The target is a DUF427 domain-containing protein from Nonomuraea terrae, and the chain studied may be only one domain of it. Its binding site is made largely of loops, bordered by a helical stretch.

Target sequence: MKAVAGETVVAEAANEAVVMMEGNVYFPPDSVVAGVLRDSATPYTCPWKGRAQYHDVLVGETVLNDGAWSYPDVNKSAAARVGRDFSGYVAFDGRQVRIEV

The binder is an antibody Fv, with VH and VL each numbered sequentially. All structures and binding outcomes described here are computational predictions, and none comes from an experiment.

Starting design: VH: DVQLQESGPSLVKPSQTLSLTCSVTGDTKRIDSVSWIRKFPGNRLEYMGYVAIKGFTFYNPSLKSRISITRDTSKNQYYLDLNSVTTEDTATYYCANGALEYWGQGTLVTVSA VL: DIVLTQSPATLSVTPGNSVSLSCRASQSIYDDLHWYQQKSHESPRLLIKAASTRVSGIPSRFSGSGSGTDFTLSINSVETEDFGMYFCQQYDMGLATFGGGTKLEIK

This is the structural model for those sequences.
């Protein structure tokens, strides 16, 4: 799977390495291209996954505001239900970043 | 604090679309998503789905073919559309925030010929 | 699918006495269990989140306990305002699921 912003690949992982939740694809942190994410101050806490961290996606001089998010410290119940600890995995906003299978 | 209020018709005919509005007022920054929940006669609660303020949606699989939840962030309004209703869709409909802490008062919708 | 089973379906109590309401999950949900009160003609009111954390403004006579599959809502010295329906709820990958409820009524 690839996450593509415009024509730039910003993340790539094997299908078995990603986690699918609520219609979003979560990429392992080491599959995200270095330097494409910048932390955003946008607050959000998911009732079952825990506190979210929004990220801007940086593609050349273009900034996709809140184009990605992650959960730095996933709740134990969520990790157990999913079957792996997805802390730090990165999902992308499908309206700003295209997912290619 | 924050207030949620459901509005819409109280009576809908079978095969029509049930359309409801959730209006959010007060401290609207506390709302990052809006969920729809219904209570059937006999006190059974069913979670219908949500729309995030960022636009994501997630629907109960049992309703996926009939449900649409949308929003207008400029109006702080959130919309439920349920297509092809039957008498089994008669329920009290609630909107709530994503953590289900703040609830509207509920609106009874009867589906009857 | 995760099923929440509440028991008893109805619990009759004299005000001043204490009660315990049970919620069982069909598989471990760790502490992902929340308790609601719903009185007649009112919307649900969140009482306890994450099995044991009382929500701000909820009287201290309400307490939650348990983890894994077995959960309890305890009400010490029931007051007349406490009568109504009680529901447990958990999140199954973003989908909220509810128990069938326990009706607390005056004896």
């Amino acid at each position: 799977m690839k996450a593509v912003a415009g024509e730039t690949v910003v993340a790539e992982a094997a299908n078995e390495a990603v986690v699918m939740m609520e219609g979003n694809v979560y990429f392992p942190p080491d599959s995200v291209v270095a330097g494409v994410l910048r932390d955003s101050a946008t607050p959000y806490t998911c009732p079952w996954k825990g506190r979210a961290q929004y990220h801007d996606v940086l593609v050349g001089e273009t900034v996709l505001n809140d184009g990605a998010w992650s959960y730095p410290d996933v709740n134990k119940s969520a990790a157990a239900r999913v079957g792996r600890d997805f802390s730090g995995y990165v999902a992308f906003d499908g309206r700003q970043v295209r997912i290619e299978v | 604090d924050v207030q949620l209020q459901e509005s819409g018709p109280s009576l809908v005919k079978p095969s029509q679309t049930l359309s409801l509005t959730c209006s959010v007022t007060g401290d609207t920054k506390r709302i990052d998503s809006v969920s729809w929940i219904r209570k059937f006669p006999g006190n059974r609660l069913e979670y219908m789905g949500y729309v995030a303020i960022k636009g994501f949606t997630f629907y109960n699989p049992s309703l996926k073919s009939r449900i649409s939840i949308t929003r207008d962030t400029s109006k702080n309004q959130y919309y439920l559309d349920l297509n092809s209703v039957t008498t089994e869709d008669t329920a009290t409909y609630y909107c709530a925030n994503g953590a289900l802490e703040y609830w509207g008062q509920g609106t009874l919708v009867t589906v009857s010929a | 699918d995760i099923v929440l089973t509440q028991s008893p379906a109805t619990l009759s109590v004299t005000p001043g006495n204490s009660v315990s309401l049970s919620c069982r999950a069909s598989q471990s949900i760790y502490d992902d269990l929340h308790w609601y009160q719903q009185k007649s003609h009112e919307s649900p009111r969140l009482l306890i989140k994450a099995a044991s954390t009382r929500v701000s403004g909820i009287p201290s006579r309400f307490s939650g306990s348990g983890s894994g599959t077995d959960f309890t809502l305890s009400i010490n010295s029931v007051e007349t305002e406490d009568f109504g329906m009680y529901f447990c709820q958990q999140y199954d990958m973003g989908l909220a699921t509810f128990g069938g409820g326990t009706k607390l009524e005056i004896k």

Binder residues are marked VH or VL, and unmarked residues belong to the target. At the start, VH D32 rests on Y44, VH Y50 hydrogen-bonds to E22, VH K54 forms a salt bridge with D66, and VH F56 lies against W69. VL Y30 covers the helical K76, S77 and A80. In CDR-L3, VL Y91 meets P47 and W48, VL D92 pairs with R81, and VL M93 touches W48, R81 and V82. A script chooses the mutations, applying them to the best design so far.

The first mutant combines VH Y50E, G55P and F56Y in CDR-H2, and loses heavily to the starting design on predicted affinity. VH E50 gives up the tyrosine's contacts with E22 and only grazes Y44. VH P55 presses more closely on R95, while VH Y56 lies on Y44 instead of W69. Replacing a partner of E22 with another acid is plausibly unfavorable, and proline may strain the loop, but their effects cannot be separated.

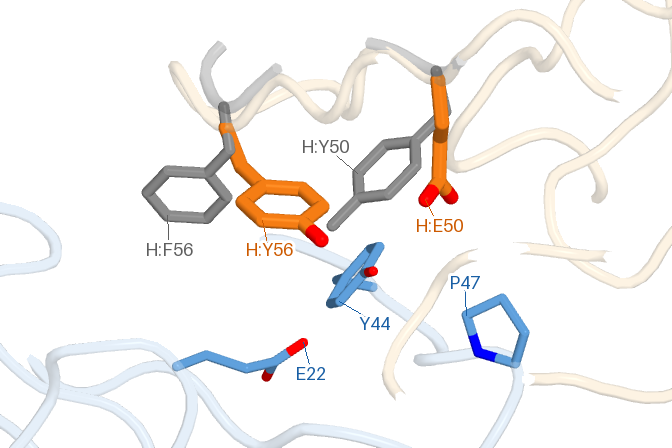
VH F56Y and Y50E near E22, Y44 and P47, with the old binder laid onto the new pose, old side chains in gray, new ones in orange and target residues in blue. Dashes in these pictures mark polar contacts in a single prediction; the discussion ignores those that don't recur across predictions.

The binder bearing VH D32Y with VL I29V and M93Y is predicted to underperform the starting design. VH Y32 reaches Y44 and Y54 and hydrogen-bonds to the P43 backbone, while both VL substitutions keep their predecessors' contacts. However, the pose shifts, and VH K54 leaves Y54 and exchanges its salt bridge to D66 for one to D93. This rearrangement may cost more than the new contacts provide.

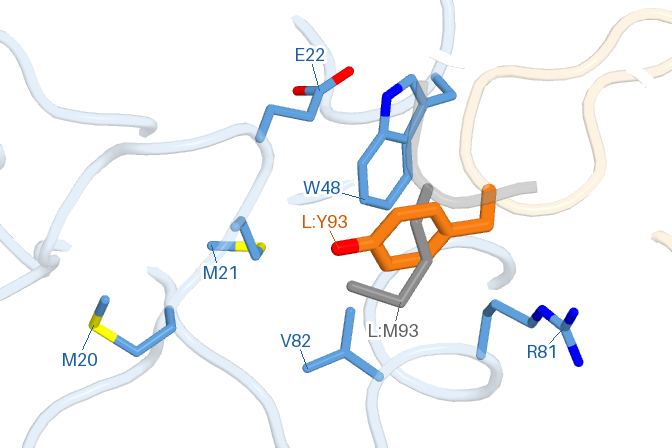
VL M93Y with target residues M20, M21, E22, W48, R81 and V82.

Carrying VL Y30S, Y91W and M93R, the modelled complex appears more stable than the starting one. VL S30 keeps only the contact with S77. VL W91 still lies on P47 and W48, a ring-rich surface suited to an indole, and adds a backbone hydrogen bond to R81. VL R93 stays against W48 and R81 despite the like charge. Elsewhere, VH D32 gains a hydrogen bond to the T45 backbone and VL D31 a salt bridge to K76, although VH Y50 loses its bond to E22. No single mutation can take the credit, and all three are carried forward.

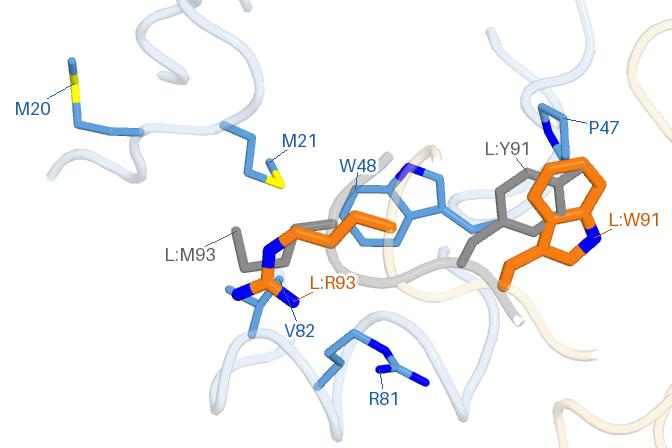
VL M93R and Y91W with target residues M20, M21, P47, W48, R81 and V82.

The predicted outcome of VL D32E is a large loss of binding. In CDR-L1, the aspartate touches S77 and forms a salt bridge with R81. Glutamate hydrogen-bonds to S77 but loses the bridge. Since the charge is unchanged, the extra methylene probably misplaces the carboxylate.

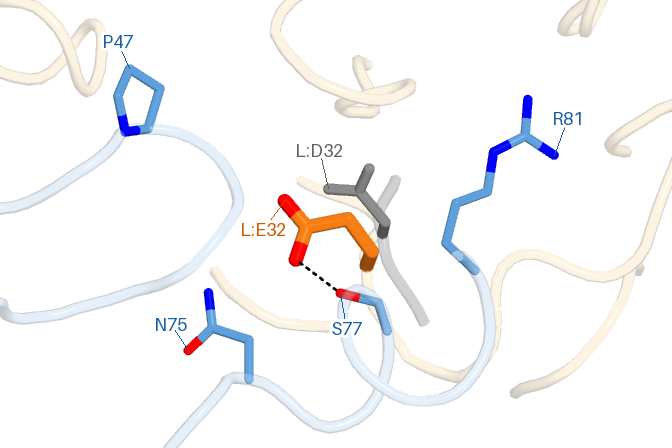
VL D32E with target residues P47, N75, S77 and R81.

Against the best design so far, VH G98P loses by a wide margin on computed affinity. This CDR-H3 glycine only brushes P47, and proline brushes both T45 and P47, while VH D32 gains contacts with P43 and the Y44 backbone. The contacts do not explain the loss. The loop may need a backbone conformation that proline cannot adopt.

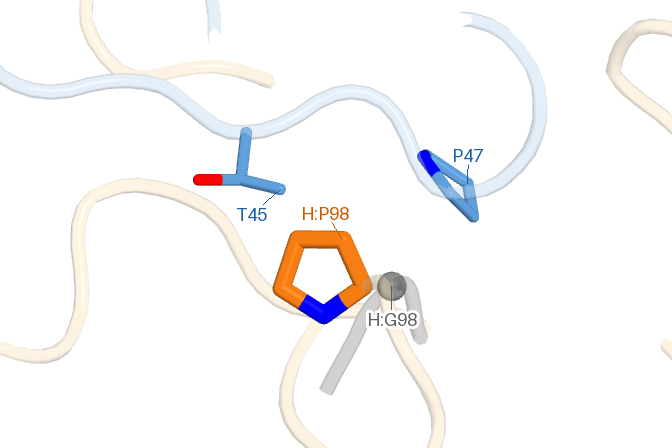
VH G98P with target residues T45 and P47.

The binder bearing VL R93K is expected to perform like the best design so far. Lysine lies against W48 and R81 as arginine does, and the close approach of like charges disappears in this model. That relief apparently counts for little, and arginine is retained.

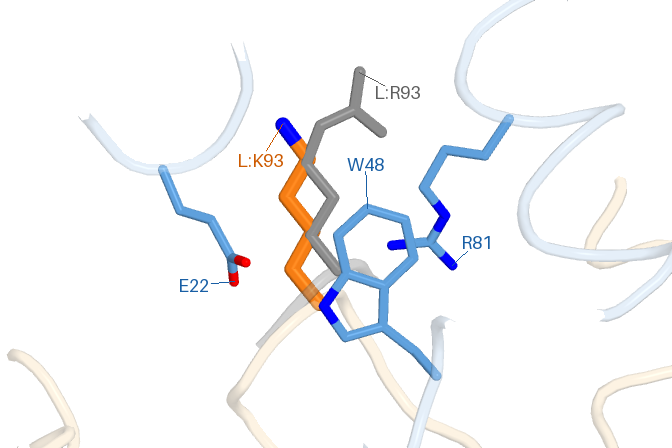
VL R93K with target residues E22, W48 and R81.

With VL G94N, the complex is predicted to be more stable than that of the best design so far. Glycine sits at the fringe of E22 and W48, whereas the asparagine amide donates a hydrogen bond to E22, giving this acid a neutral polar partner. VH D32 also gains contact with P43 and VH Y50 with P47, while VL W91 loses W48. The new bond is a likely source of the gain, and the mutation is kept.

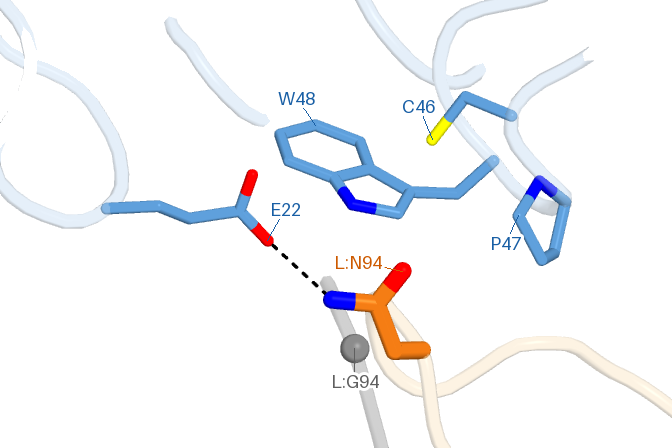
VL G94N with target residues E22, C46, P47 and W48.

The computed outcome of VH D32Y, now made alone, is a severe loss of binding. In CDR-H1, the aspartate fits against P43 and Y44 and hydrogen-bonds to the T45 backbone. The mutant cannot be placed reliably on the target, so its contacts are unknown. A bulky ring may not fit here, which would agree with the shifted pose of the earlier mutant containing it.

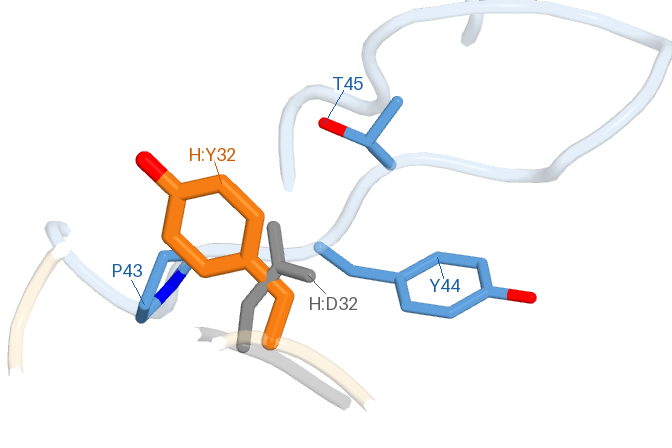
VH D32Y with target residues P43, Y44 and T45.

The VL R93E mutant ties with the best design so far on predicted affinity. Glutamate keeps the contacts with W48 and R81 and turns the like-charge pairing with R81 into a salt bridge. It also comes close to the acidic E22, and VL W91 loses its backbone bond to R81. These effects may cancel, and the mutation is not adopted.

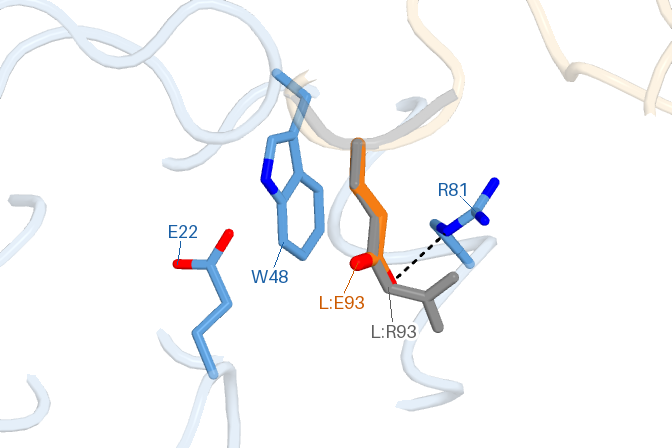
VL R93E with target residues E22, W48 and R81.

Carrying VL R93K, this time alongside VL N94, the modelled complex appears about as stable as that of the best design so far. Lysine again rests on W48 and R81, and here its charge remains close to R81. The two basic side chains seem interchangeable, and arginine stays.

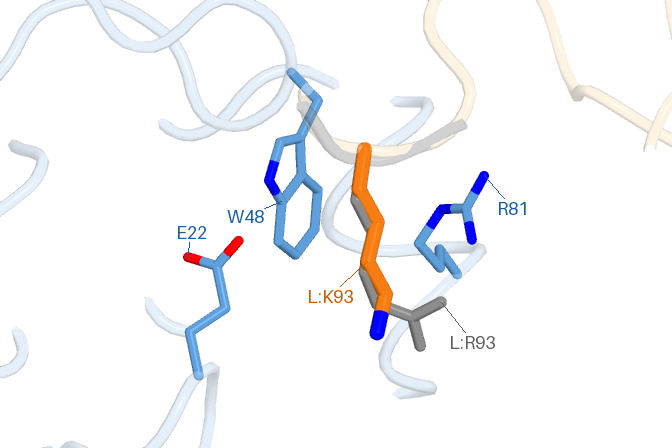
VL R93K in the design containing VL N94, with target residues E22, W48 and R81.

VH D32I results in a large predicted loss of binding. Isoleucine preserves the contacts with P43 and Y44, but its hydrocarbon side chain cannot replace the hydrogen bond to the T45 backbone. Together with the tyrosine result, this suggests that the position needs a compact hydrogen-bond acceptor and that covering the surface is not enough.

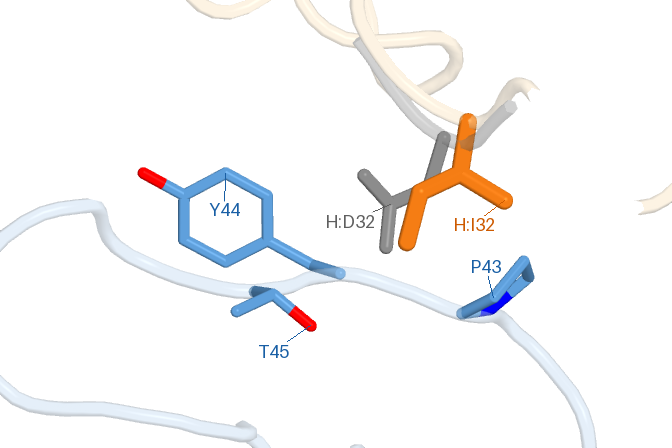
VH D32I with target residues P43, Y44 and T45.

On predicted affinity, VL S30K falls far behind the best design so far. Serine rests on S77, while the lysine mutant has no dependable pose. Size alone is an unlikely cause, because the starting design accommodates tyrosine here. Repulsion from the neighboring K76 is plausible, though unconfirmed.

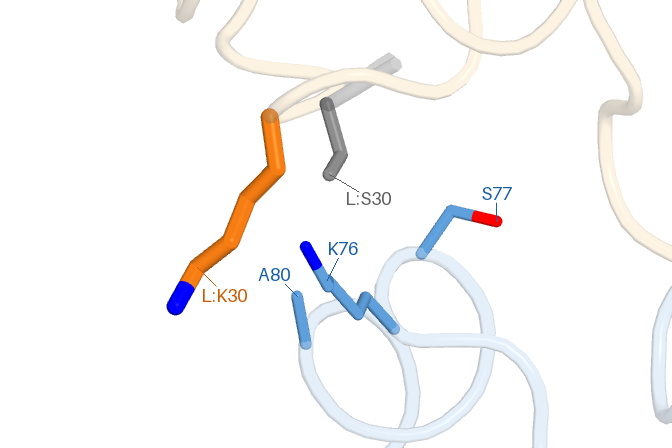
VL S30K with target residues K76, S77 and A80.

The binder bearing VH F56L with VL D31L and R93I is expected to perform far worse than the best design so far. The original residues contact Y44, K76, and W48 with R81, respectively, and the mutant's position on the target is uncertain. It loses an aromatic ring beside Y44 and an acid beside K76. Either could matter, but the loss cannot be assigned to one mutation.

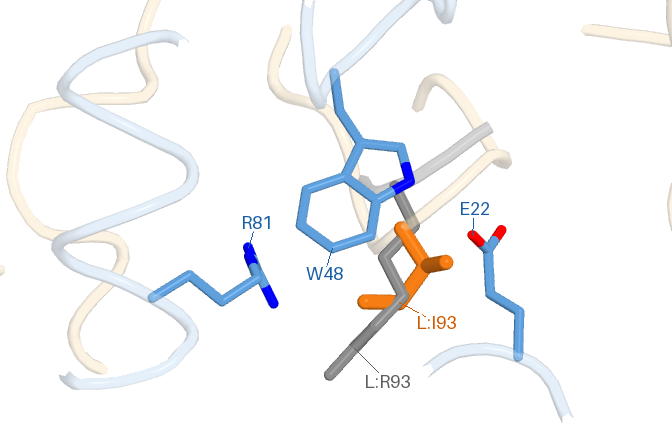
VL R93I with target residues E22, W48 and R81.

With VL R93F, the predicted stability of the complex is essentially unchanged. Phenylalanine keeps the contacts with W48 and R81 and removes the like charge. Basic, acidic and aromatic residues thus fare alike, suggesting that this position supplies contact surface with little regard to charge. Arginine is again retained.

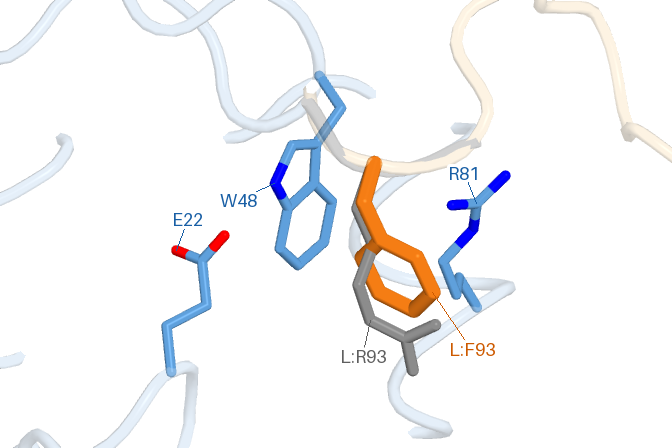
VL R93F with target residues E22, W48 and R81.

The computed outcome of VH F56S is a loss of binding. In the best design so far, the phenylalanine lies against Y44, whereas serine makes no lasting contact with the target. The missing contact between the aromatic residues is the simplest explanation.

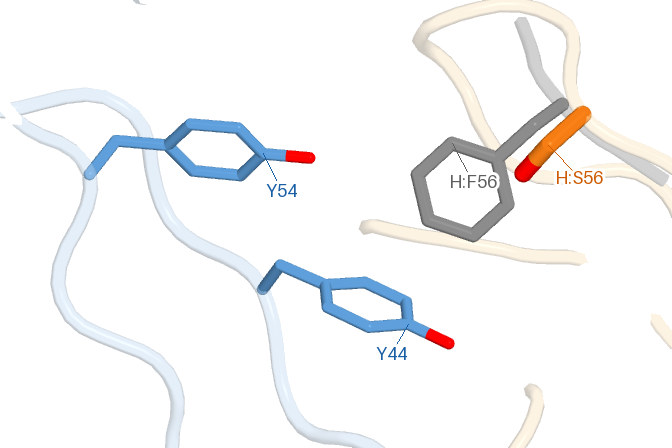
VH F56S with target residues Y44 and Y54.

Against the best design so far, VL D32Y loses heavily on predicted affinity. The aspartate sits against S77, and no trustworthy pose emerges with tyrosine. Since glutamate also fares badly, this spot beside the helix probably calls for a short side chain, and perhaps an acidic one given the nearby R81.

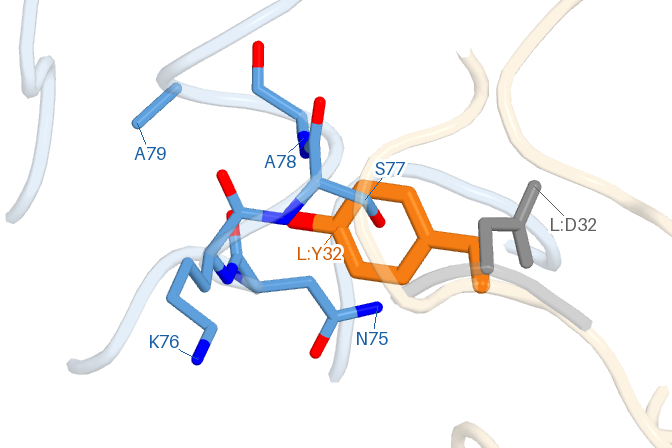
VL D32Y, with the mutant laid onto the earlier design's pose, near target residues N75, K76, S77, A78 and A79.

The binder bearing VH A99V is predicted to outperform the best design so far. This CDR-H3 alanine has no persistent contact with the target, but valine reaches T45. Its two methyl groups probably fill a small gap beside the threonine, and the mutation is kept.

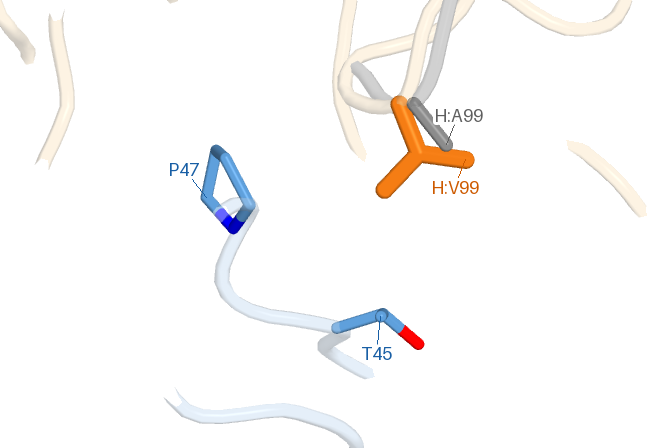
VH A99V with target residues T45 and P47.

The best design overall therefore carries VH A99V together with VL Y30S, Y91W, M93R and G94N. Its interface is modelled with confidence, and it is predicted to bind far better than the starting design.

Final design: VH: DVQLQESGPSLVKPSQTLSLTCSVTGDTKRIDSVSWIRKFPGNRLEYMGYVAIKGFTFYNPSLKSRISITRDTSKNQYYLDLNSVTTEDTATYYCANGVLEYWGQGTLVTVSA VL: DIVLTQSPATLSVTPGNSVSLSCRASQSISDDLHWYQQKSHESPRLLIKAASTRVSGIPSRFSGSGSGTDFTLSINSVETEDFGMYFCQQWDRNLATFGGGTKLEIK

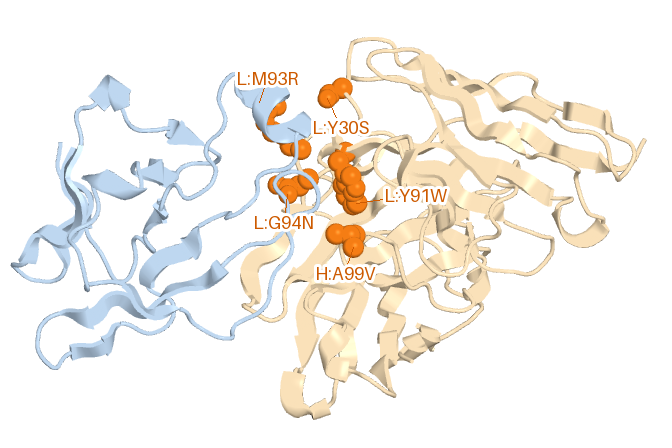
The whole final complex, with the target in pale blue, the binder in pale orange and side chains that differ from the start as orange spheres.

The predictions favor a close fit around the target loop from P43 to W48. This means a compact acceptor, aspartate, at VH 32 for the T45 backbone, an aromatic ring at VH 56 for Y44, and a small hydrophobic residue, valine, at VH 99 for T45. At the edge of this patch, they favor an amide at VL 94 to bond with E22, and beside the helix a short aspartate at VL 32. The preferred design also places VH Y50 and VL W91 on P47, and pairs VH K54 with D66 and VL D92 with R81, although these contributions are not tested individually. VL 93 accepts varied large side chains against W48 and R81. The predictions argue against proline at VH 98, lysine at VL 30 near K76, a small polar residue at VH 56, and longer or bulkier replacements for the aspartate at position 32 of either chain.